Recognition of citrate lyase acyl carrier protein by an antibody Fv

The starting design is an antibody Fv that lies across the strands and adjoining loops of the citrate lyase acyl carrier protein from Pectobacterium carotovorum subsp. carotovorum. All structures and effects on binding described here come from computational prediction, not from laboratory measurement.

Target sequence: MKIVKESLAGTFESSDLLVKVAPADGKLTVVINSEVMKQFGHQIKQVVNETLAALGVQEGTIIVDDKGALDCVIRARVQSAVLRATDGQQIEWETL

Starting design: VH: QVQLQESGPGLVKPSQTLSLTCSFSGFSDSPSEVSMGWIRQPSGKGLEWLAYIDYDGGKTYNPSLKSRLTISKDTSKNQVSLKITSVTAADTAVYFCAREFFSGFQYWGQGTLVTVSS VL: DIQMTQSTSSLSASVGDRVTITCRASQRINKKVAWYQQKPGKAVKLLIYYTEILDSGVPSRFSGSGSGTDYTLTISSLQQEDFATYFCQQDISNRFTFGQGTKLEIK

Modelled complex:
Amino acid sequence: MKIVKESLAGTFESSDLLVKVAPADGKLTVVINSEVMKQFGHQIKQVVNETLAALGVQEGTIIVDDKGALDCVIRARVQSAVLRATDGQQIEWETL
Amino acid sequence: QVQLQESGPGLVKPSQTLSLTCSFSGFSDSPSEVSMGWIRQPSGKGLEWLAYIDYDGGKTYNPSLKSRLTISKDTSKNQVSLKITSVTAADTAVYFCAREFFSGFQYWGQGTLVTVSS
Amino acid sequence: DIQMTQSTSSLSASVGDRVTITCRASQRINKKVAWYQQKPGKAVKLLIYYTEILDSGVPSRFSGSGSGTDYTLTISSLQQEDFATYFCQQDISNRFTFGQGTKLEIK
């Protein structure tokens, strides 16, 4: 999938995360901030990167602000932000 | 194409309330999800952040000015507004609105000059 | 509140020079730092956000770095169009602070 517009999903509340995405030609940039970065940063990075790979995202800027979300919530918010950014409005409704 | 345009009174007398409006268009996001800030610049001086309203309507203010500032968003008109009460000559500046994403203001209006003078 | 200090108010350099502009935070901050270019009569332009990420359309000669209290903007080969004033900005909890600005003059 290709990120073609700015989008966000989630919140910066306990046990959630805020994911923001924007287009970027020819470069994939992933920034992860987490309150539990020291203990779980590798796992958070792995889940985010695996989710992006499964969606076929090869370029764009993705910034994640995590406040202790479970892996399944991380995956869901990354999926939602990306799908909303593909100009697929009906897909965003149906997958959420 | 993205456009931001400030409008304001130009001249305001001391002790009055300064009202500013930012009209925006051309963003791919829903108007309700647009995050906006107000920044001012006195002549020959630096930039001073005043107020911010985020995608969900949350608001923050410069602590040194907080009691005088009110920011609001009218998504039906694609507008963000700022009010500054009890103005003095120190409030004379060019006032900018700017759209925020990724903790940076990526699009700025041209600015509107406001002079506080008797 | 967090203050951002740009200790150099004016800097002169020649076309082709490598230029570094610094910004110091009054306390340790997260890497939510942005850099702006302002030219007389022009809209303010975002160059860099999140310390090191270039905004869309910004030339690759611009780069950013930093951590903790110290943040820098670097122009690797100064061009004539880079004459401007440069501001840093931090964001903690949607409260923003700008540096005082550094005016870059081209000889």

Numbering is sequential along each chain, and binder residues are marked VH or VL. In CDR-H3, VH Phe101 and Phe102 cover the strand bearing target Lys20 and Val21. Alongside, VL Tyr49, Tyr50 and Ile53 rest on a patch formed by target Thr29, Val31 and Ile63, while VH Tyr55 meets target Leu8 and Leu18. Salt bridges join VH Arg99 to target Glu6, VH Glu33 to target Arg84, and VL Lys32 to target Asp65.

Trial 1. VH F101H/F102Y is combined with VL Y50M. The phenylalanines together touch target Glu6, Lys20, Val21, Ala22, Thr61 and Ile63; the tyrosine lies against target Val31 and Ile63 and hydrogen-bonds to Asn33. The combination is predicted to be severely damaging. No reliable pose emerges, and although altering three rings plausibly spoils the fit, their separate effects are unknown.

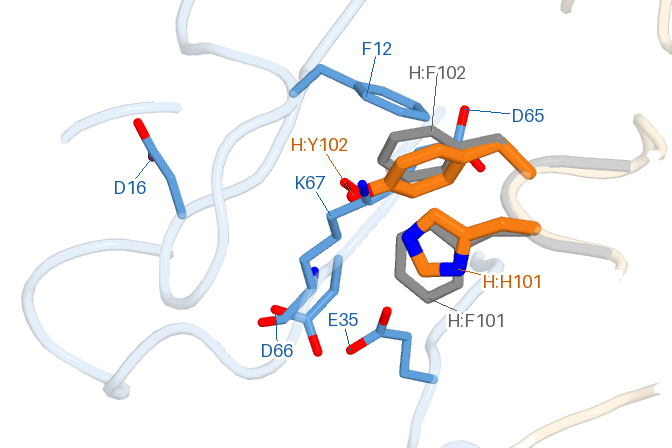
VH F101H/F102Y near target Phe12, Asp65 and Lys67, with the old binder overlaid on the new pose, old side chains gray, new ones orange and target residues blue. In every panel, a dashed line is a polar contact in that particular model; the discussion ignores those that don't recur across predictions.

Trial 2. VH F101W enlarges the ring that contacts target Glu6, Lys20 and Val21. It is predicted to be tolerated, with no gain, and is not kept. Tryptophan retains target Glu6 and Lys20, reaches Ser7 and Leu8, and hydrogen-bonds to the Val21 backbone, suggesting room here for a larger aromatic.

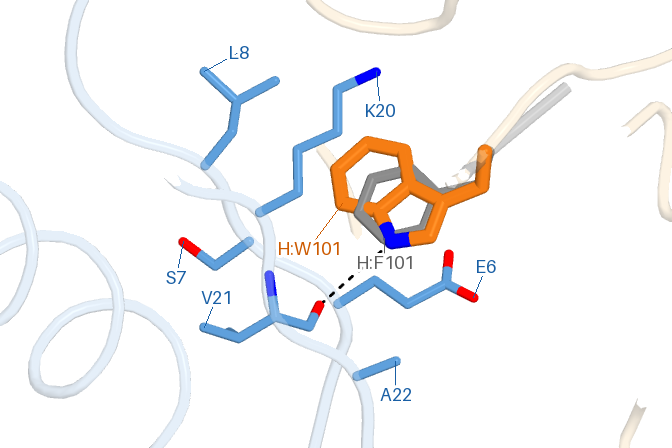
VH F101W with target Glu6, Ser7, Leu8, Lys20 and Val21.

Trial 3. VL K32H/Y50F replaces the lysine paired with target Asp65 and removes the hydroxyl of the tyrosine bonded to target Asn33. The predicted effect is strongly damaging. Histidine now hydrogen-bonds to target Asn33, but the salt bridge is gone, phenylalanine holds only target Val31, and VL Ile53 leaves target Thr29. The original polar groups probably help seat VL, though either mutation could be responsible.

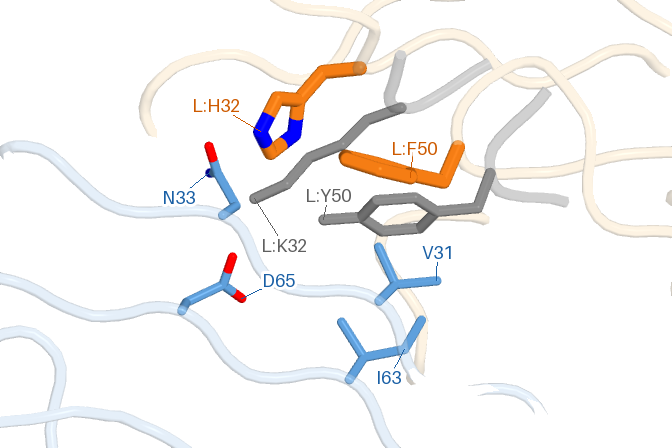
VL K32H/Y50F with target Val31, Asn33, Ile63 and Asp65.

Trial 4. VH S28Y/D29R alters a serine lying against target Lys5 and an aspartate grazing target Glu6. The pair is predicted to be neutral, and the starting design stands. Tyrosine keeps the contact with target Lys5, arginine brings a like charge near it, and VH Glu33 loses its salt bridge. This edge of CDR-H1 appears permissive.

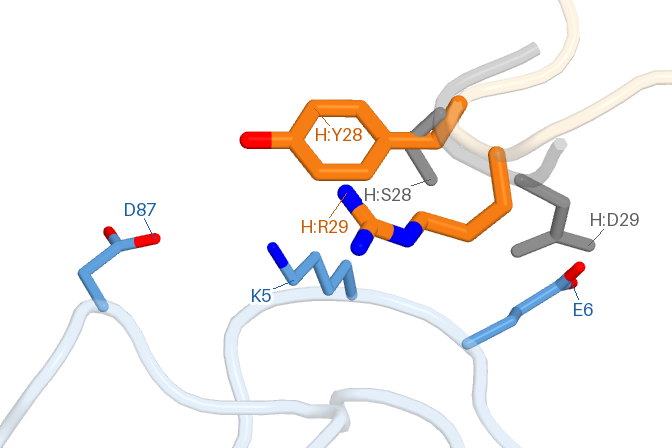
VH S28Y/D29R with target Lys5, Glu6 and Asp87.

Trial 5. VH Q106D changes a CDR-H3 glutamine that only brushes target Glu6. Predicted to be slightly advantageous, it gives the best design so far. The aspartate sits near the like charge of target Glu6, and VH Ser28 leaves target Lys5, so the contacts do not explain the gain.

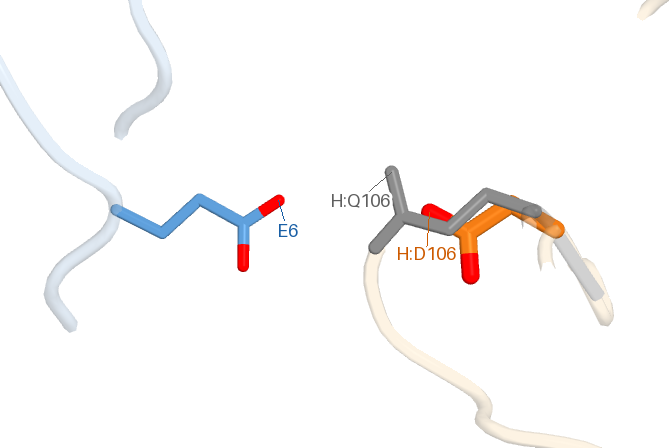
VH Q106D beside target Glu6.

Trial 6. VL N30S shortens a CDR-L1 residue with no lasting target contact. Predicted binding is essentially unchanged, and the mutation is set aside. Serine skims target Asn33 and VL Tyr49 picks up target Thr61; the mutated position seems too peripheral to matter much.

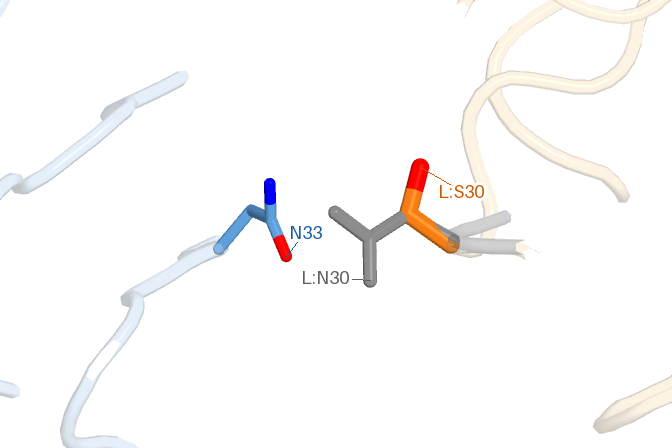
VL N30S beside target Asn33.

Trial 7. VH R99K accompanies VL Y50M. The arginine pairs with target Glu6, while the tyrosine covers target Val31 and Ile63 and, in this design, hydrogen-bonds to Asp65. Together the mutations are predicted to be severely damaging, and the Fv cannot be placed with confidence. Lysine keeps the charge but lacks arginine's forked hydrogen-bonding group, and methionine has neither ring nor hydroxyl; either loss may contribute.

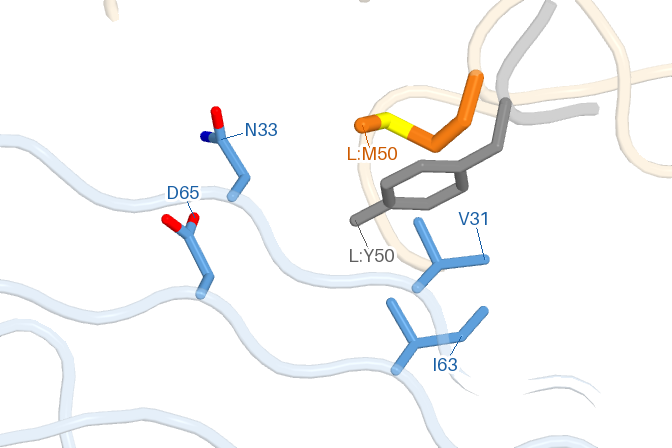
VL Y50M with target Val31, Asn33, Ile63 and Asp65.

Trial 8. VH F102Y adds a hydroxyl to the ring lodged among target Lys20, Val21, Ala22, Thr61 and Ile63. This is predicted to be damaging. Of those partners tyrosine keeps only Ile63, which VL Tyr49 in turn loses. The likely reason is a snug, largely nonpolar site that cannot take the hydroxyl without displacing the ring.

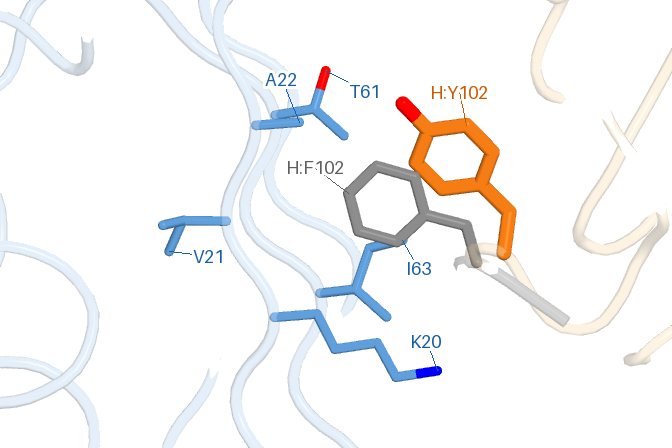
VH F102Y with target Lys20, Val21, Ala22, Thr61 and Ile63.

Trial 9. VH D29L/Y55F replaces an aspartate now paired with target Lys5, and a tyrosine that touches target Leu8 and Leu18 and hydrogen-bonds to the Gly10 backbone. The pair is predicted to be advantageous and is carried forward. Leucine settles against target Glu6 and Ser7, phenylalanine adds target Phe12 to the two leucines, and VH Ser28 bonds to the target Glu6 backbone. Broader packing apparently outweighs the lost polar bonds, although neither mutation can be credited alone.

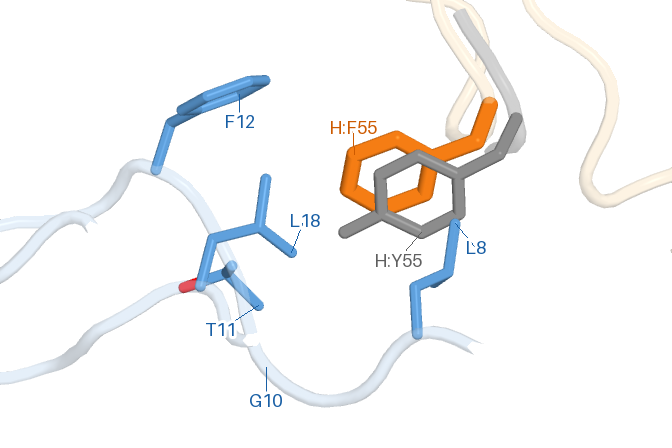
VH Y55F with target Leu8, Gly10, Phe12 and Leu18.

Trial 10. VH L29V/E33L comes with VL N94R. The leucine contacts target Glu6 and Ser7, the glutamate pairs with target Arg84, and the asparagine grazes target Phe12. The set is predicted to be tolerated without benefit and is not retained. Both new VH side chains scarcely reach the target, while arginine lies against target Phe12, so small losses and gains may cancel.

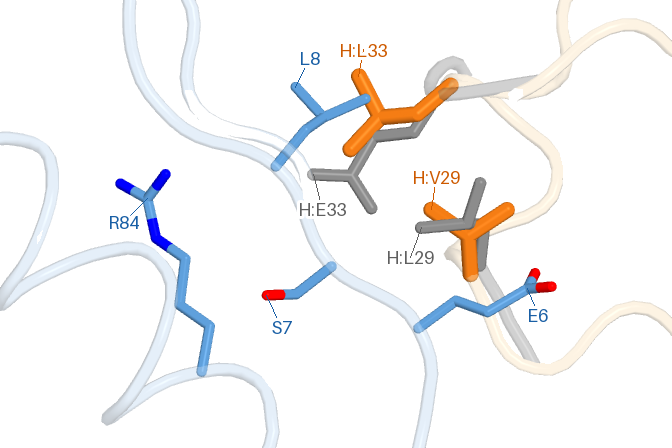
VH L29V/E33L with target Glu6, Ser7, Leu8 and Arg84.

Trial 11. VH D54F/F101K and VL Y50S change an aspartate at the fringe of target Phe12, the ring on target Glu6, Lys20 and Val21, and the tyrosine now bonded to both target Asn33 and Asp65. The result is predicted to be highly damaging. In a shifted pose, VH Phe54 meets target Phe12 and Leu18, lysine pairs with target Glu6, and serine keeps only target Val31. The new contacts presumably cannot make up for two central rings.

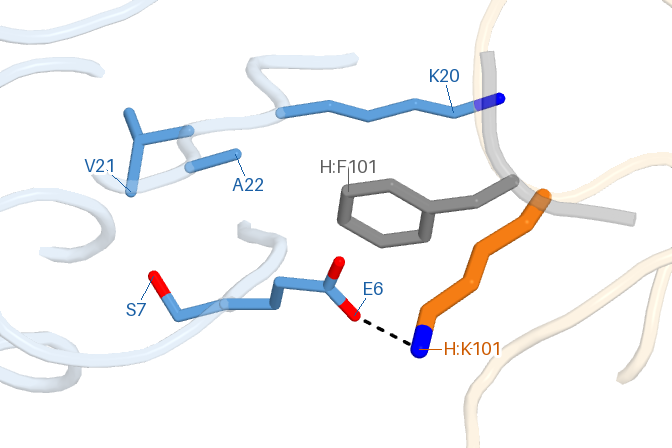
VH F101K with target Glu6, Lys20 and Val21.

Trial 12. VH D56E and VL N30S/S93D all affect residues without persistent target contacts. They are predicted to be slightly advantageous and enter the best design so far. Glutamate reaches target Thr11 and VH Asp54 meets target Phe12, while VH Glu33 loses its salt bridge. Neither new VL residue engages the target, making the longer CDR-H2 side chain a plausible but unproven cause.

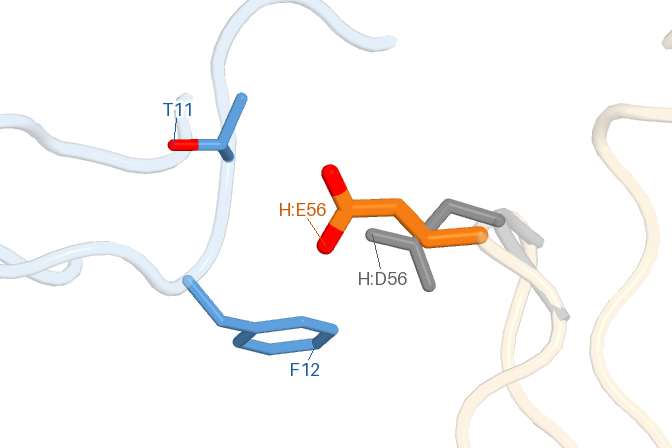
VH D56E with target Thr11 and Phe12.

Trial 13. VL Y50D replaces the tyrosine that covers target Val31 and Ile63 and bonds to Asn33 and Asp65. On its own, this mutation is predicted to be damaging. Aspartate hardly reaches target Ile63, and the salt bridges from VL Lys32 to target Asp65 and VH Glu100 to target Lys20 disappear. A short acid probably leaves the nonpolar patch uncovered and may repel target Asp65.

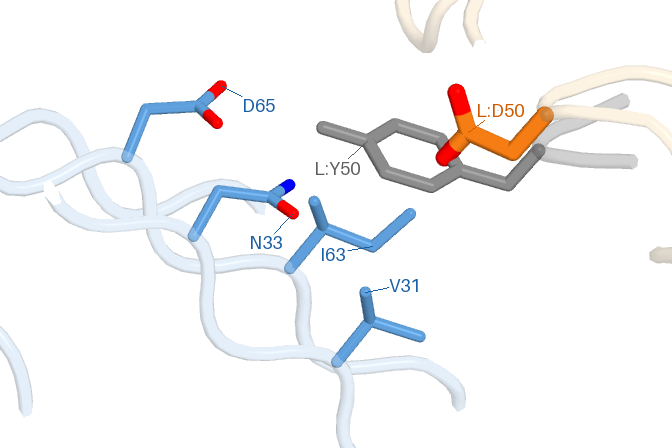
VL Y50D with target Val31, Asn33, Ile63 and Asp65.

Trial 14. VH F101H joins VL Y49I/N94V. The phenylalanine contacts target Glu6, Lys20 and Val21, the framework tyrosine rests on target Ile63, and the asparagine brushes target Phe12. A severely damaging effect is predicted, with no dependable pose to interpret. The smaller, more polar histidine also appears in trial 1, which casts suspicion on it without isolating it.

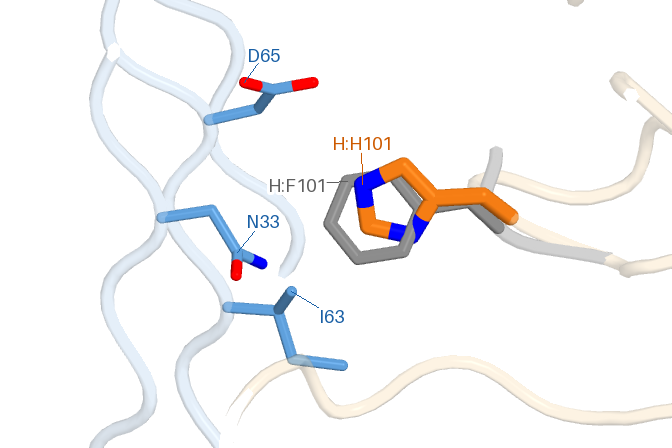
VH F101H near target Asn33, Ile63 and Asp65, with the old binder overlaid on the new pose.

Trial 15. VH E56V/F102I and VL N94W replace the glutamate on target Thr11, the ring spanning the strands that carry target Val21 and Ile63, and the asparagine near target Phe12. This combination is predicted to be damaging. Valine loses contact and isoleucine holds only target Thr61 and Ile63. Tryptophan gains target Phe12, but VH Asp54 and Phe55 lose it. As in trial 8, failure to bridge the strands is a likely contributor.

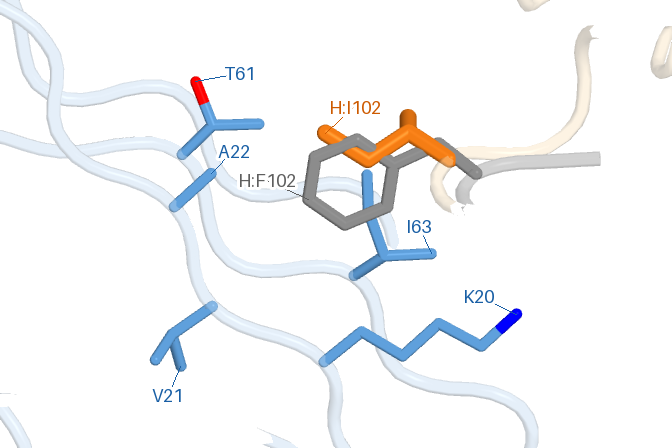
VH F102I with target Lys20, Val21, Ala22, Thr61 and Ile63.

Trial 16. VH E33D/G57D/D106Q changes a glutamate grazing target Leu8, a glycine with no stable contact, and the aspartate near target Glu6. The set is predicted to be neutral and is not adopted. VH Asp33 rests on target Leu8, VH Asp57 stays free, and VH Glu56 bonds to the target Phe12 backbone. The restored glutamine again skims target Glu6, consistent with a minor role for that position.

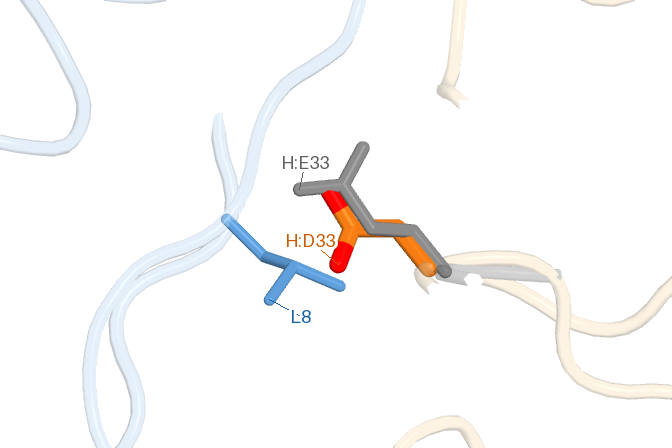
VH E33D beside target Leu8.

The best design overall is that of trial 12, carrying VH D29L/Y55F/D56E/Q106D and VL N30S/S93D. Together these mutations are predicted to be strongly advantageous over the start, and the interface is modelled with confidence.

Final design: VH: QVQLQESGPGLVKPSQTLSLTCSFSGFSLSPSEVSMGWIRQPSGKGLEWLAYIDFEGGKTYNPSLKSRLTISKDTSKNQVSLKITSVTAADTAVYFCAREFFSGFDYWGQGTLVTVSS VL: DIQMTQSTSSLSASVGDRVTITCRASQRISKKVAWYQQKPGKAVKLLIYYTEILDSGVPSRFSGSGSGTDYTLTISSLQQEDFATYFCQQDIDNRFTFGQGTKLEIK

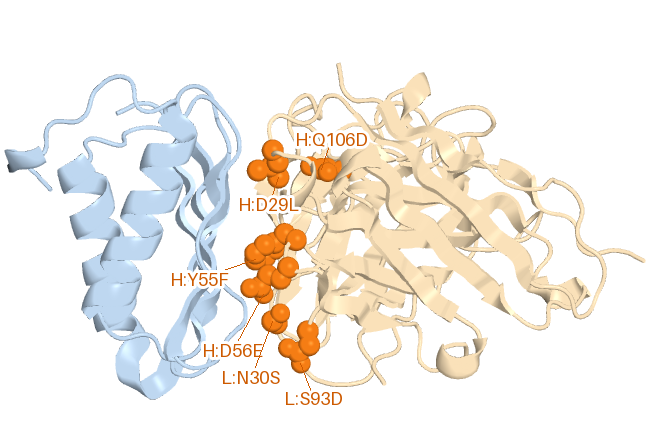
The whole final complex, with the target pale blue, the binder pale orange and side chains that differ from the start as orange spheres.

The predictions favor an aromatic core across the target's strands. VH position 102 is best served by phenylalanine, linking target Lys20, Val21 and Ala22 to Thr61 and Ile63. VH position 101 accepts phenylalanine or tryptophan. VL position 50 favors tyrosine, which covers target Val31 and Ile63 while bonding to Asn33 and Asp65. Around this core, the best design keeps complementary charges: VH Arg99 for target Glu6, VH Glu100 for target Lys20 and VL Lys32 for target Asp65, though none is tested alone.

At the rim, predicted gains accompany leucine at VH 29, phenylalanine at VH 55 and glutamate at VH 56, which extend packing along the target from Glu6 to Phe12. The salt bridge to target Arg84 appears dispensable. The changes to avoid are a hydroxyl on VH Phe102 and an acid at VL 50, and, on the weaker evidence of combined mutations, isoleucine at VH 102, histidine or lysine at VH 101, and phenylalanine, methionine or serine at VL 50.